# Changing a nanobody against a DUF2294 family protein

The target is a DUF2294 family protein from Bacillaceae, possibly a single domain of it: MNETSSEIEIRTLKRDIAQVYNRVNQEFYATGVRSQRVDVYDDRIIIFAKHKRVTAFKALSKNFWELTTYADAALIVEFKIKLKKIVEDVTGMKVISVLKDYDPESEDAVCVVIFDEKIL

The starting nanobody, numbered sequentially rather than by an antibody scheme: QVQLVETGGGLVQPGGSLRLSCTASGFKINKRNMNWVRQAPGKGLEWLSGISGSTGTTYYADSVKGRFTISRDNAKNTLYLQMNSLQPDDTAVYFCARSFTIGNLEDLSYWGQGTQVTVSS

Co-folded model of the target and the binder:
């Protein structure tokens, strides 16, 4: 069965974003994601992922919870900056914003990449 | 509706030059990655060159590096391929195509109809 032009673009975008996200995750968390879903909606991509917390942060969290809370937040800031640049390079599109959060207890992450125009 | 239309093909003598144009409608060419591809008679598709939408970075296949130049005019929404030092082996139908990834034929989403380039004495 032949794909339409828009199906090709969705498939390739989802594949490329998943690869980029996993690479950036490996850089910042020293691990790839163990599960991932990428959805495309209007002008944004939504990424759901599961991955382990930075081991050192987990080890310190009971006795140094304020430090590790701040470190988790700072890591997200740097992650978003790096992800924005790589997504722009790969897709050729302009990224307006990257929104991201991570719950260390459930090991769940969500990330939304917002472009300056509709994807399709 | 996304459309790509190639022009500028024709007959040229060996050693000659041609400039191909690809005019886009339905999107801005500087907001997507764009590619040139060719198909010689009896052969498969060959990726030639690409240009990134956001950065304008250019990429070339080894077979055409130094002879072909990709460029664009964003005001005219037009992609170009300047082809110099043409040889009979460059005879092909030339296509422009849009993608999210440069250099991978299977990822090309929207194609033009192609323009014939014939290099012959």
């Amino acid at each position: 069965m032949n794909e339409t032009s828009s199906e090709i673009e969705i498939r390739t975008l989802k594949r490329d974003i998943a690869q980029v996200y996993n690479r950036v995750n490996q850089e910042f968390y020293a691990t790839g994601v163990r599960s991932q879903r990428v959805d495309v909606y209007d002008d944004r991509i939504i990424i759901f992922a599961k991955h382990k917390r930075v081991t050192a942060f987990k080890a310190l969290s009971k006795n140094f919870w304020e430090l590790t809370t701040y470190a988790d937040a700072a890591l997200i800031v740097e992650f978003k900056i790096k992800l924005k640049k790589i997504v722009e390079d790969v897709t050729g599109m302009k990224v307006i914003s990257v929104l991201k959060d991570y719950d260390p207890e459930s090991e769940d992450a969500v990330c939304v990449v917002i472009f300056d125009e509709k994807i399709l | 509706q996304v459309q790509l239309v190639e022009t500028g093909g024709g007959l040229v003598q060996p050693g000659g030059s041609l400039r191909l144009s690809c005019t886009a409608s339905g999107f801005k060419i500087n907001k997507r990655n764009m590619n040139w591809v060719r198909q010689a008679p009896g052969k498969g598709l060959e990726w030639l060159s690409g240009i990134s939408g956001s950065t304008g970075t250019t990429y070339y296949a080894d077979s055409v590096k130094g002879r072909f130049t990709i460029s664009r005019d964003n005001a005219k929404n037009t992609l170009y391929l300047q082809m110099n030092s043409l040889q009979p082996d460059d005879t092909a139908v030339y296509f422009c195509a849009r993608s999210f990834t440069i250099g991978n034929l299977e990822d090309l989403s929207y194609w033009g109809q192609g323009t014939q380039v014939t290099v012959s004495s």

All structures and outcomes here are computed predictions, and none has been checked by experiment.

## Step 1: L108Y

The binder is altered by L108Y, and its predicted grip on the target loosens. In CDR3, L108 only grazes target I8, and the larger tyrosine finds no lasting contact. So small a lost contact hardly explains the decline. The starting design remains the parent, the best design so far, on which each step builds.

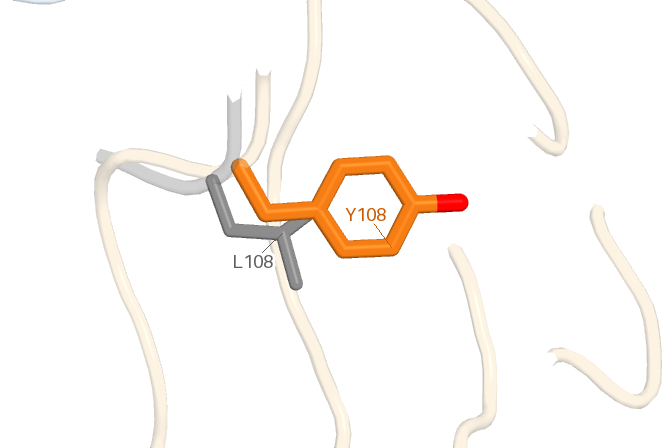
L108Y, with the old side chain gray and the new one orange; target residues, blue in close-ups, are too distant to appear here. Each close-up shows one of several predicted models, with close polar atoms joined by dashes; the text follows the consensus of the predictions, so the two can differ.

## Step 2: G53H/D107E/L108I

In predicted binding, G53H/D107E/L108I makes the binder far inferior to the parent, with no reliable bound arrangement. In the parent, D107 rests against target T12 and forms a salt bridge with R15. Glutamate keeps the charge but reaches farther, while histidine adds bulk where binder G53 skims target G92. Either could disturb the fit, but the three changes cannot be separated.

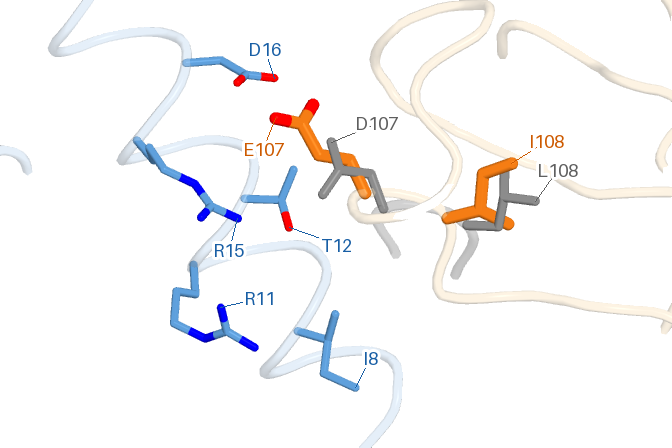
D107E and L108I beside target I8, R11, T12, R15 and D16.

## Step 3: S54I/R98Y/T101V

Following S54I/R98Y/T101V, the target is expected to be bound far worse than by the parent. Each change removes a polar or charged group in use: binder S54 hydrogen-bonds to the backbone of target E88, R98 pairs with target E9, and T101 hydrogen-bonds to target D16. Their combined loss may be why no convincing complex emerges.

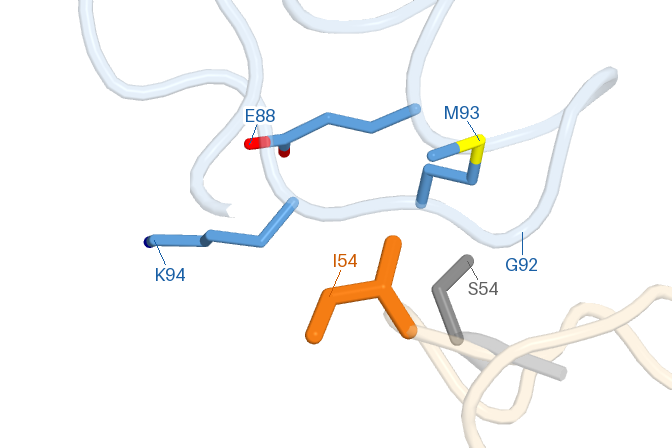
S54I with target E88, G92, M93 and K94.

## Step 4: R32S/G53Q/E106D

With R32S/G53Q/E106D, the modelled grip loosens greatly and the binder's placement becomes uncertain. R32, in CDR1, lies against target M93, forms a salt bridge with E117 and hydrogen-bonds to the backbone of K118 and I119. A short, neutral serine is unlikely to do that work. Binder G53 and E106 make only glancing contacts, though their replacements may also contribute.

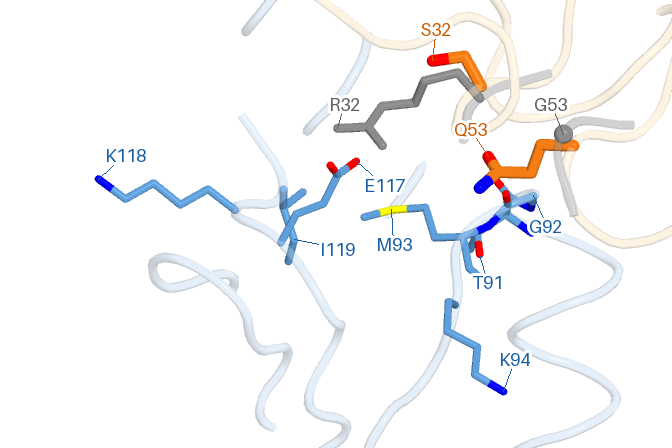
R32S and G53Q laid onto the parent's pose, near target T91 to K94 and E117 to I119.

## Step 5: R98E/S109L

R98E/S109L is predicted to leave the binder much inferior to the parent, without a dependable docking position. Glutamate puts a negative charge where R98 pairs with target E9, probably turning attraction into repulsion. Leucine adds bulk where binder S109 fits against S5, I8 and E9 on the target's N-terminal helix. Either could account for the loss.

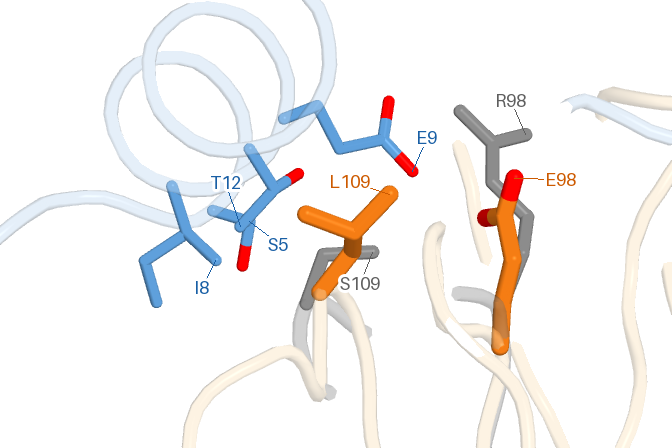
R98E and S109L superimposed on the parent's pose, with target S5, I8, E9 and T12.

## Step 6: K31L/F100Y/S109I

After K31L/F100Y/S109I, computed binding is far worse than the parent's, and no clear binding mode remains. Leucine cannot keep the salt bridge from binder K31 to target D116. Binder F100 sits among target E9, L13, T91 and M93, a partly hydrophobic site that may not accept an added hydroxyl. Isoleucine at 109 may also crowd the helix, so the cause stays unresolved.

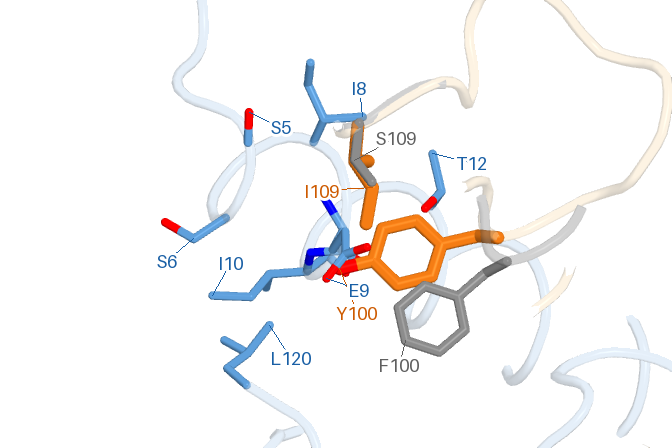
F100Y and S109I placed on the parent's pose, with target residues including S5, I8, E9 and T12.

## Step 7: S109T

The binder is altered by S109T, which loosens its predicted hold. Threonine keeps serine's contacts: a backbone hydrogen bond to target S5, packing against S5, I8 and E9, and a hydrogen bond to E9. The contacts therefore do not explain the result, although the extra methyl group may fit poorly so near the helix.

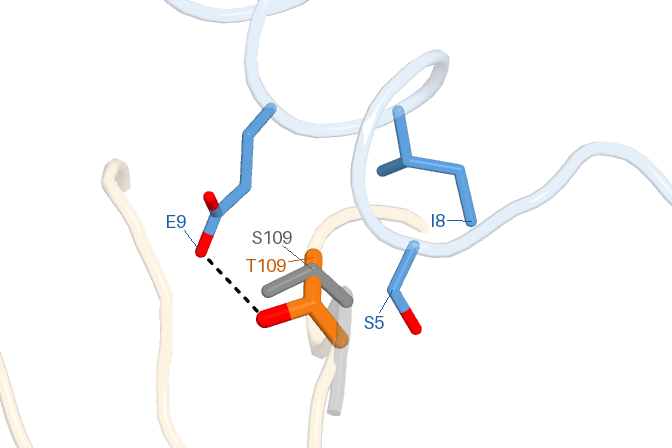
S109T against target S5, I8 and E9.

## Step 8: S54T/S109A

In modelled binding, S54T/S109A makes the binder superior to the parent. In CDR2, T54 gives up the hydrogen bond to target E88, keeps the main-chain pairing with G92, and gains hydrogen bonds to the backbone of G92, M93 and K94. Binder A109 loses the hydrogen bond to target E9 but retains its packing and its backbone bond to S5.

Threonine's branch may orient its hydroxyl toward the target loop, and the hydroxyl at 109 seems dispensable. Neither change is tested alone, and both enter the new parent.

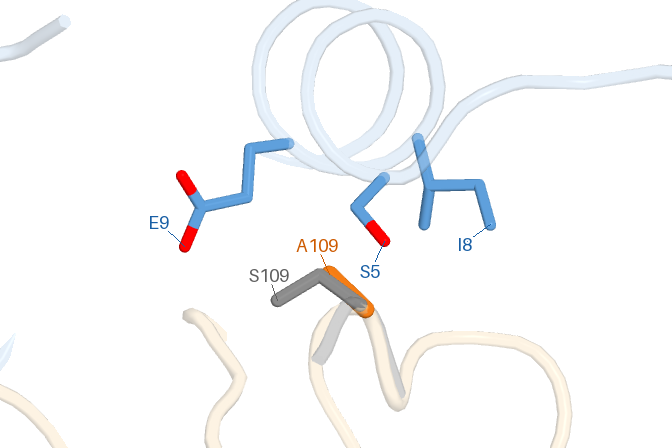
S109A with target S5, I8 and E9.

## Step 9: N33T

Following N33T, the target is predicted to be bound worse than by the parent. Binder N33 hydrogen-bonds to the backbone of target V90, whereas threonine, probably too short, makes no stable contact. New contacts elsewhere, from binder T101 to target D16 and from the backbone of binder E106 to target R11, do not compensate.

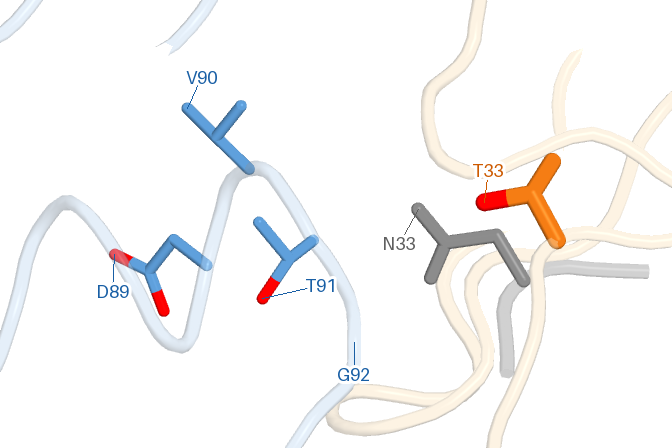
N33T near target D89, V90, T91 and G92.

## Step 10: R32H/L108G

R32H/L108G sharply weakens the computed grip, and the binder cannot be placed with confidence. Histidine is shorter than arginine and mostly neutral, so it probably cannot span target E117 and the backbone of K118 and I119. Glycine at 108 gives up only a faint contact with target I8, but could also make CDR3 more flexible.

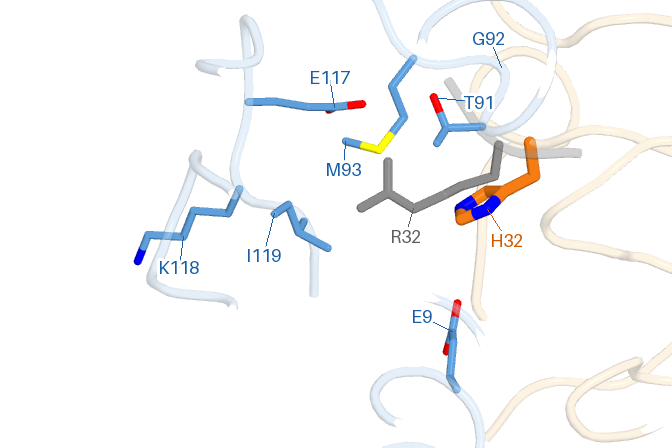
R32H with target residues including M93, E117, K118 and I119.

## Step 11: A109K

A109K is expected to make the binder far inferior to the parent, and it yields no trustworthy complex. Alanine sits snugly against target S5, I8 and E9. Although lysine might seem a natural partner for E9, this single change suggests that limited space outweighs charge attraction, consistent with the other enlargements at 109.

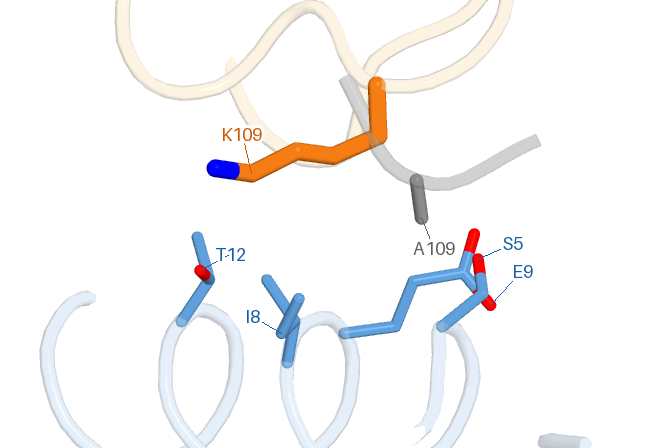
A109K beside target S5, I8, E9 and T12.

## Step 12: R32L/D107T

After R32L/D107T, predicted binding is worse than the parent's. L32 merely brushes target T91, G92 and M93, losing arginine's salt bridge and hydrogen bonds. T107 still leans on target T12 but loses the salt bridge to R15, which binder E106 takes up. That substitute pairing may soften the loss, whose share between the changes is unknown.

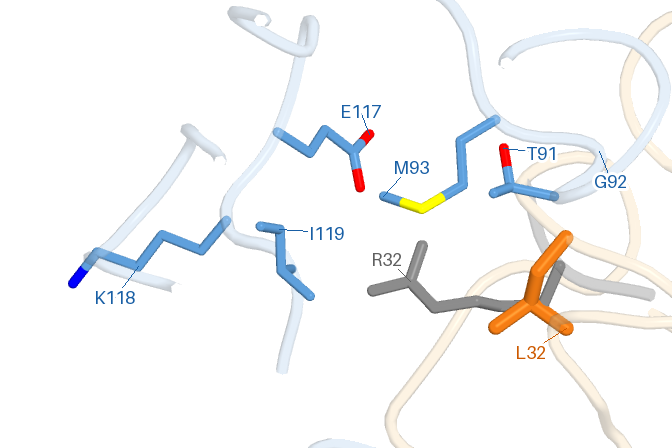
R32L with target T91 to M93 and E117 to I119.

## Step 13: S52T

The binder is altered by S52T, and its predicted grip tightens. In CDR2, S52 lightly touches target E88, D89 and G92, while T52 grazes only D89, so local contacts do not explain the gain. Elsewhere, binder D107 adds a salt bridge to target R11, perhaps through a small shift in how the binder sits. S52T is carried forward.

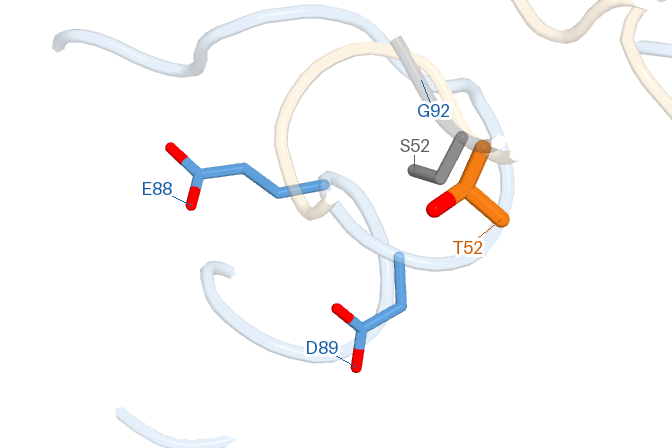
S52T near target E88, D89 and G92.

## Step 14: N30L/T54R/R98Y

In computed binding, N30L/T54R/R98Y leaves the binder far below the parent, with no well-defined position on the target. Binder N30 scarcely meets target G92, but T54 hydrogen-bonds along the target backbone from G92 to K94, and R98 pairs with target E9. Losing that hydroxyl and that charge is a plausible cause, though no change is isolated.

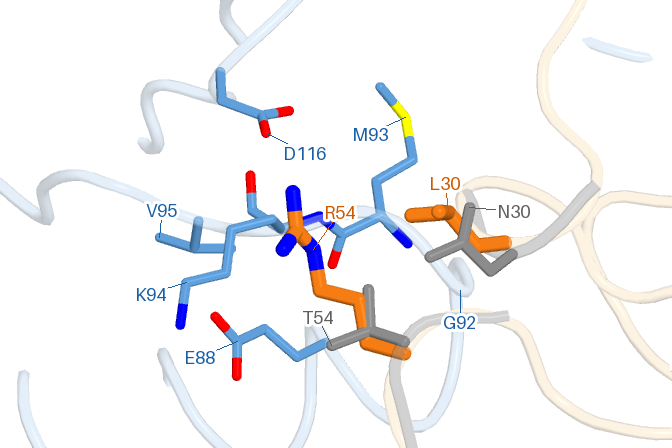
T54R and N30L laid onto the parent's pose, with target E88, G92 to V95 and D116.

## Step 15: D107Y

Following D107Y, the target is expected to be bound much worse than by the parent. Tyrosine lies against target T12, R15 and D16 and hydrogen-bonds to D16, but aspartate's salt bridges to R11 and R15 disappear. Binder F100 also loses contact with target M93, and T101 loses the hydrogen bond it makes to target R15 in the current parent. Extra packing appears to be a poor substitute for negative charge here.

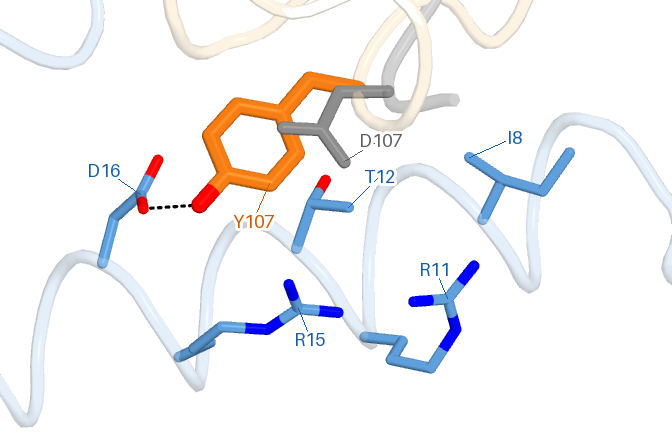
D107Y against target I8, R11, T12, R15 and D16.

## Step 16: S99G/T101S/N104R

With S99G/T101S/N104R, all in CDR3, the modelled grip tightens. S99 and N104 have no lasting target contacts; G99 now grazes target E9, and R104 comes near the like-charged target R15. S101 keeps the hydrogen bond to target R15 but loses that to D16.

These local contacts do not explain the gain. However, binder K31 adds a salt bridge to target E117 and F100 gains packing against target T12, so the smaller residues may let the binder settle differently. All three changes are kept, with none individually credited.

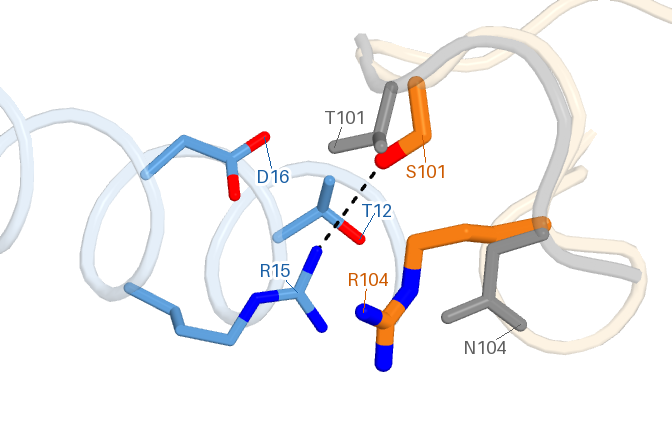
T101S and N104R with target T12, R15 and D16.

## The design with S52T/S54T/S99G/T101S/N104R/S109A

The best design combines steps 8, 13 and 16. It is predicted to bind far better than the start, with a confidently modelled interface.

Its sequence is: QVQLVETGGGLVQPGGSLRLSCTASGFKINKRNMNWVRQAPGKGLEWLSGITGTTGTTYYADSVKGRFTISRDNAKNTLYLQMNSLQPDDTAVYFCARGFSIGRLEDLAYWGQGTQVTVSS

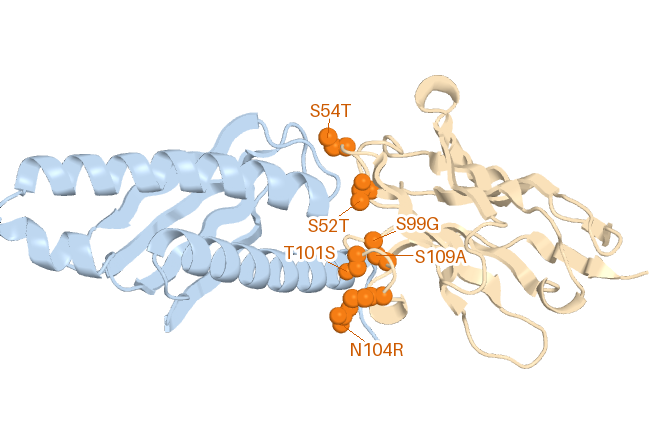
The whole final complex, with the target pale blue, the binder pale orange and side chains that differ from the start as orange spheres.

## What this target wants from a binder

Along the target's N-terminal helix, the predictions favor complementary charges in CDR3: R98 for target E9, and D107 for target R11 and R15. Binder F100 supplies an aromatic ring between that helix and target T91, M93 and I119, while Y110 rests against target S5 and E9. Position 109 is best kept small.

At the target's loops, they favor long, positive side chains at binder 31 and 32, facing target D116 and E117, and hydrogen bonds from binder R32, N33 and T54 to the target backbone. Threonine is also preferred at 52, apparently indirectly, and G99, S101 and R104 are supported as a group.

The predictions argue against bulk at 109, tyrosine at 107 or 108, and threonine at 33, each shown by a single change. They also discourage removing the positive charges at 31, 32 and 98, although that evidence comes only from combined changes.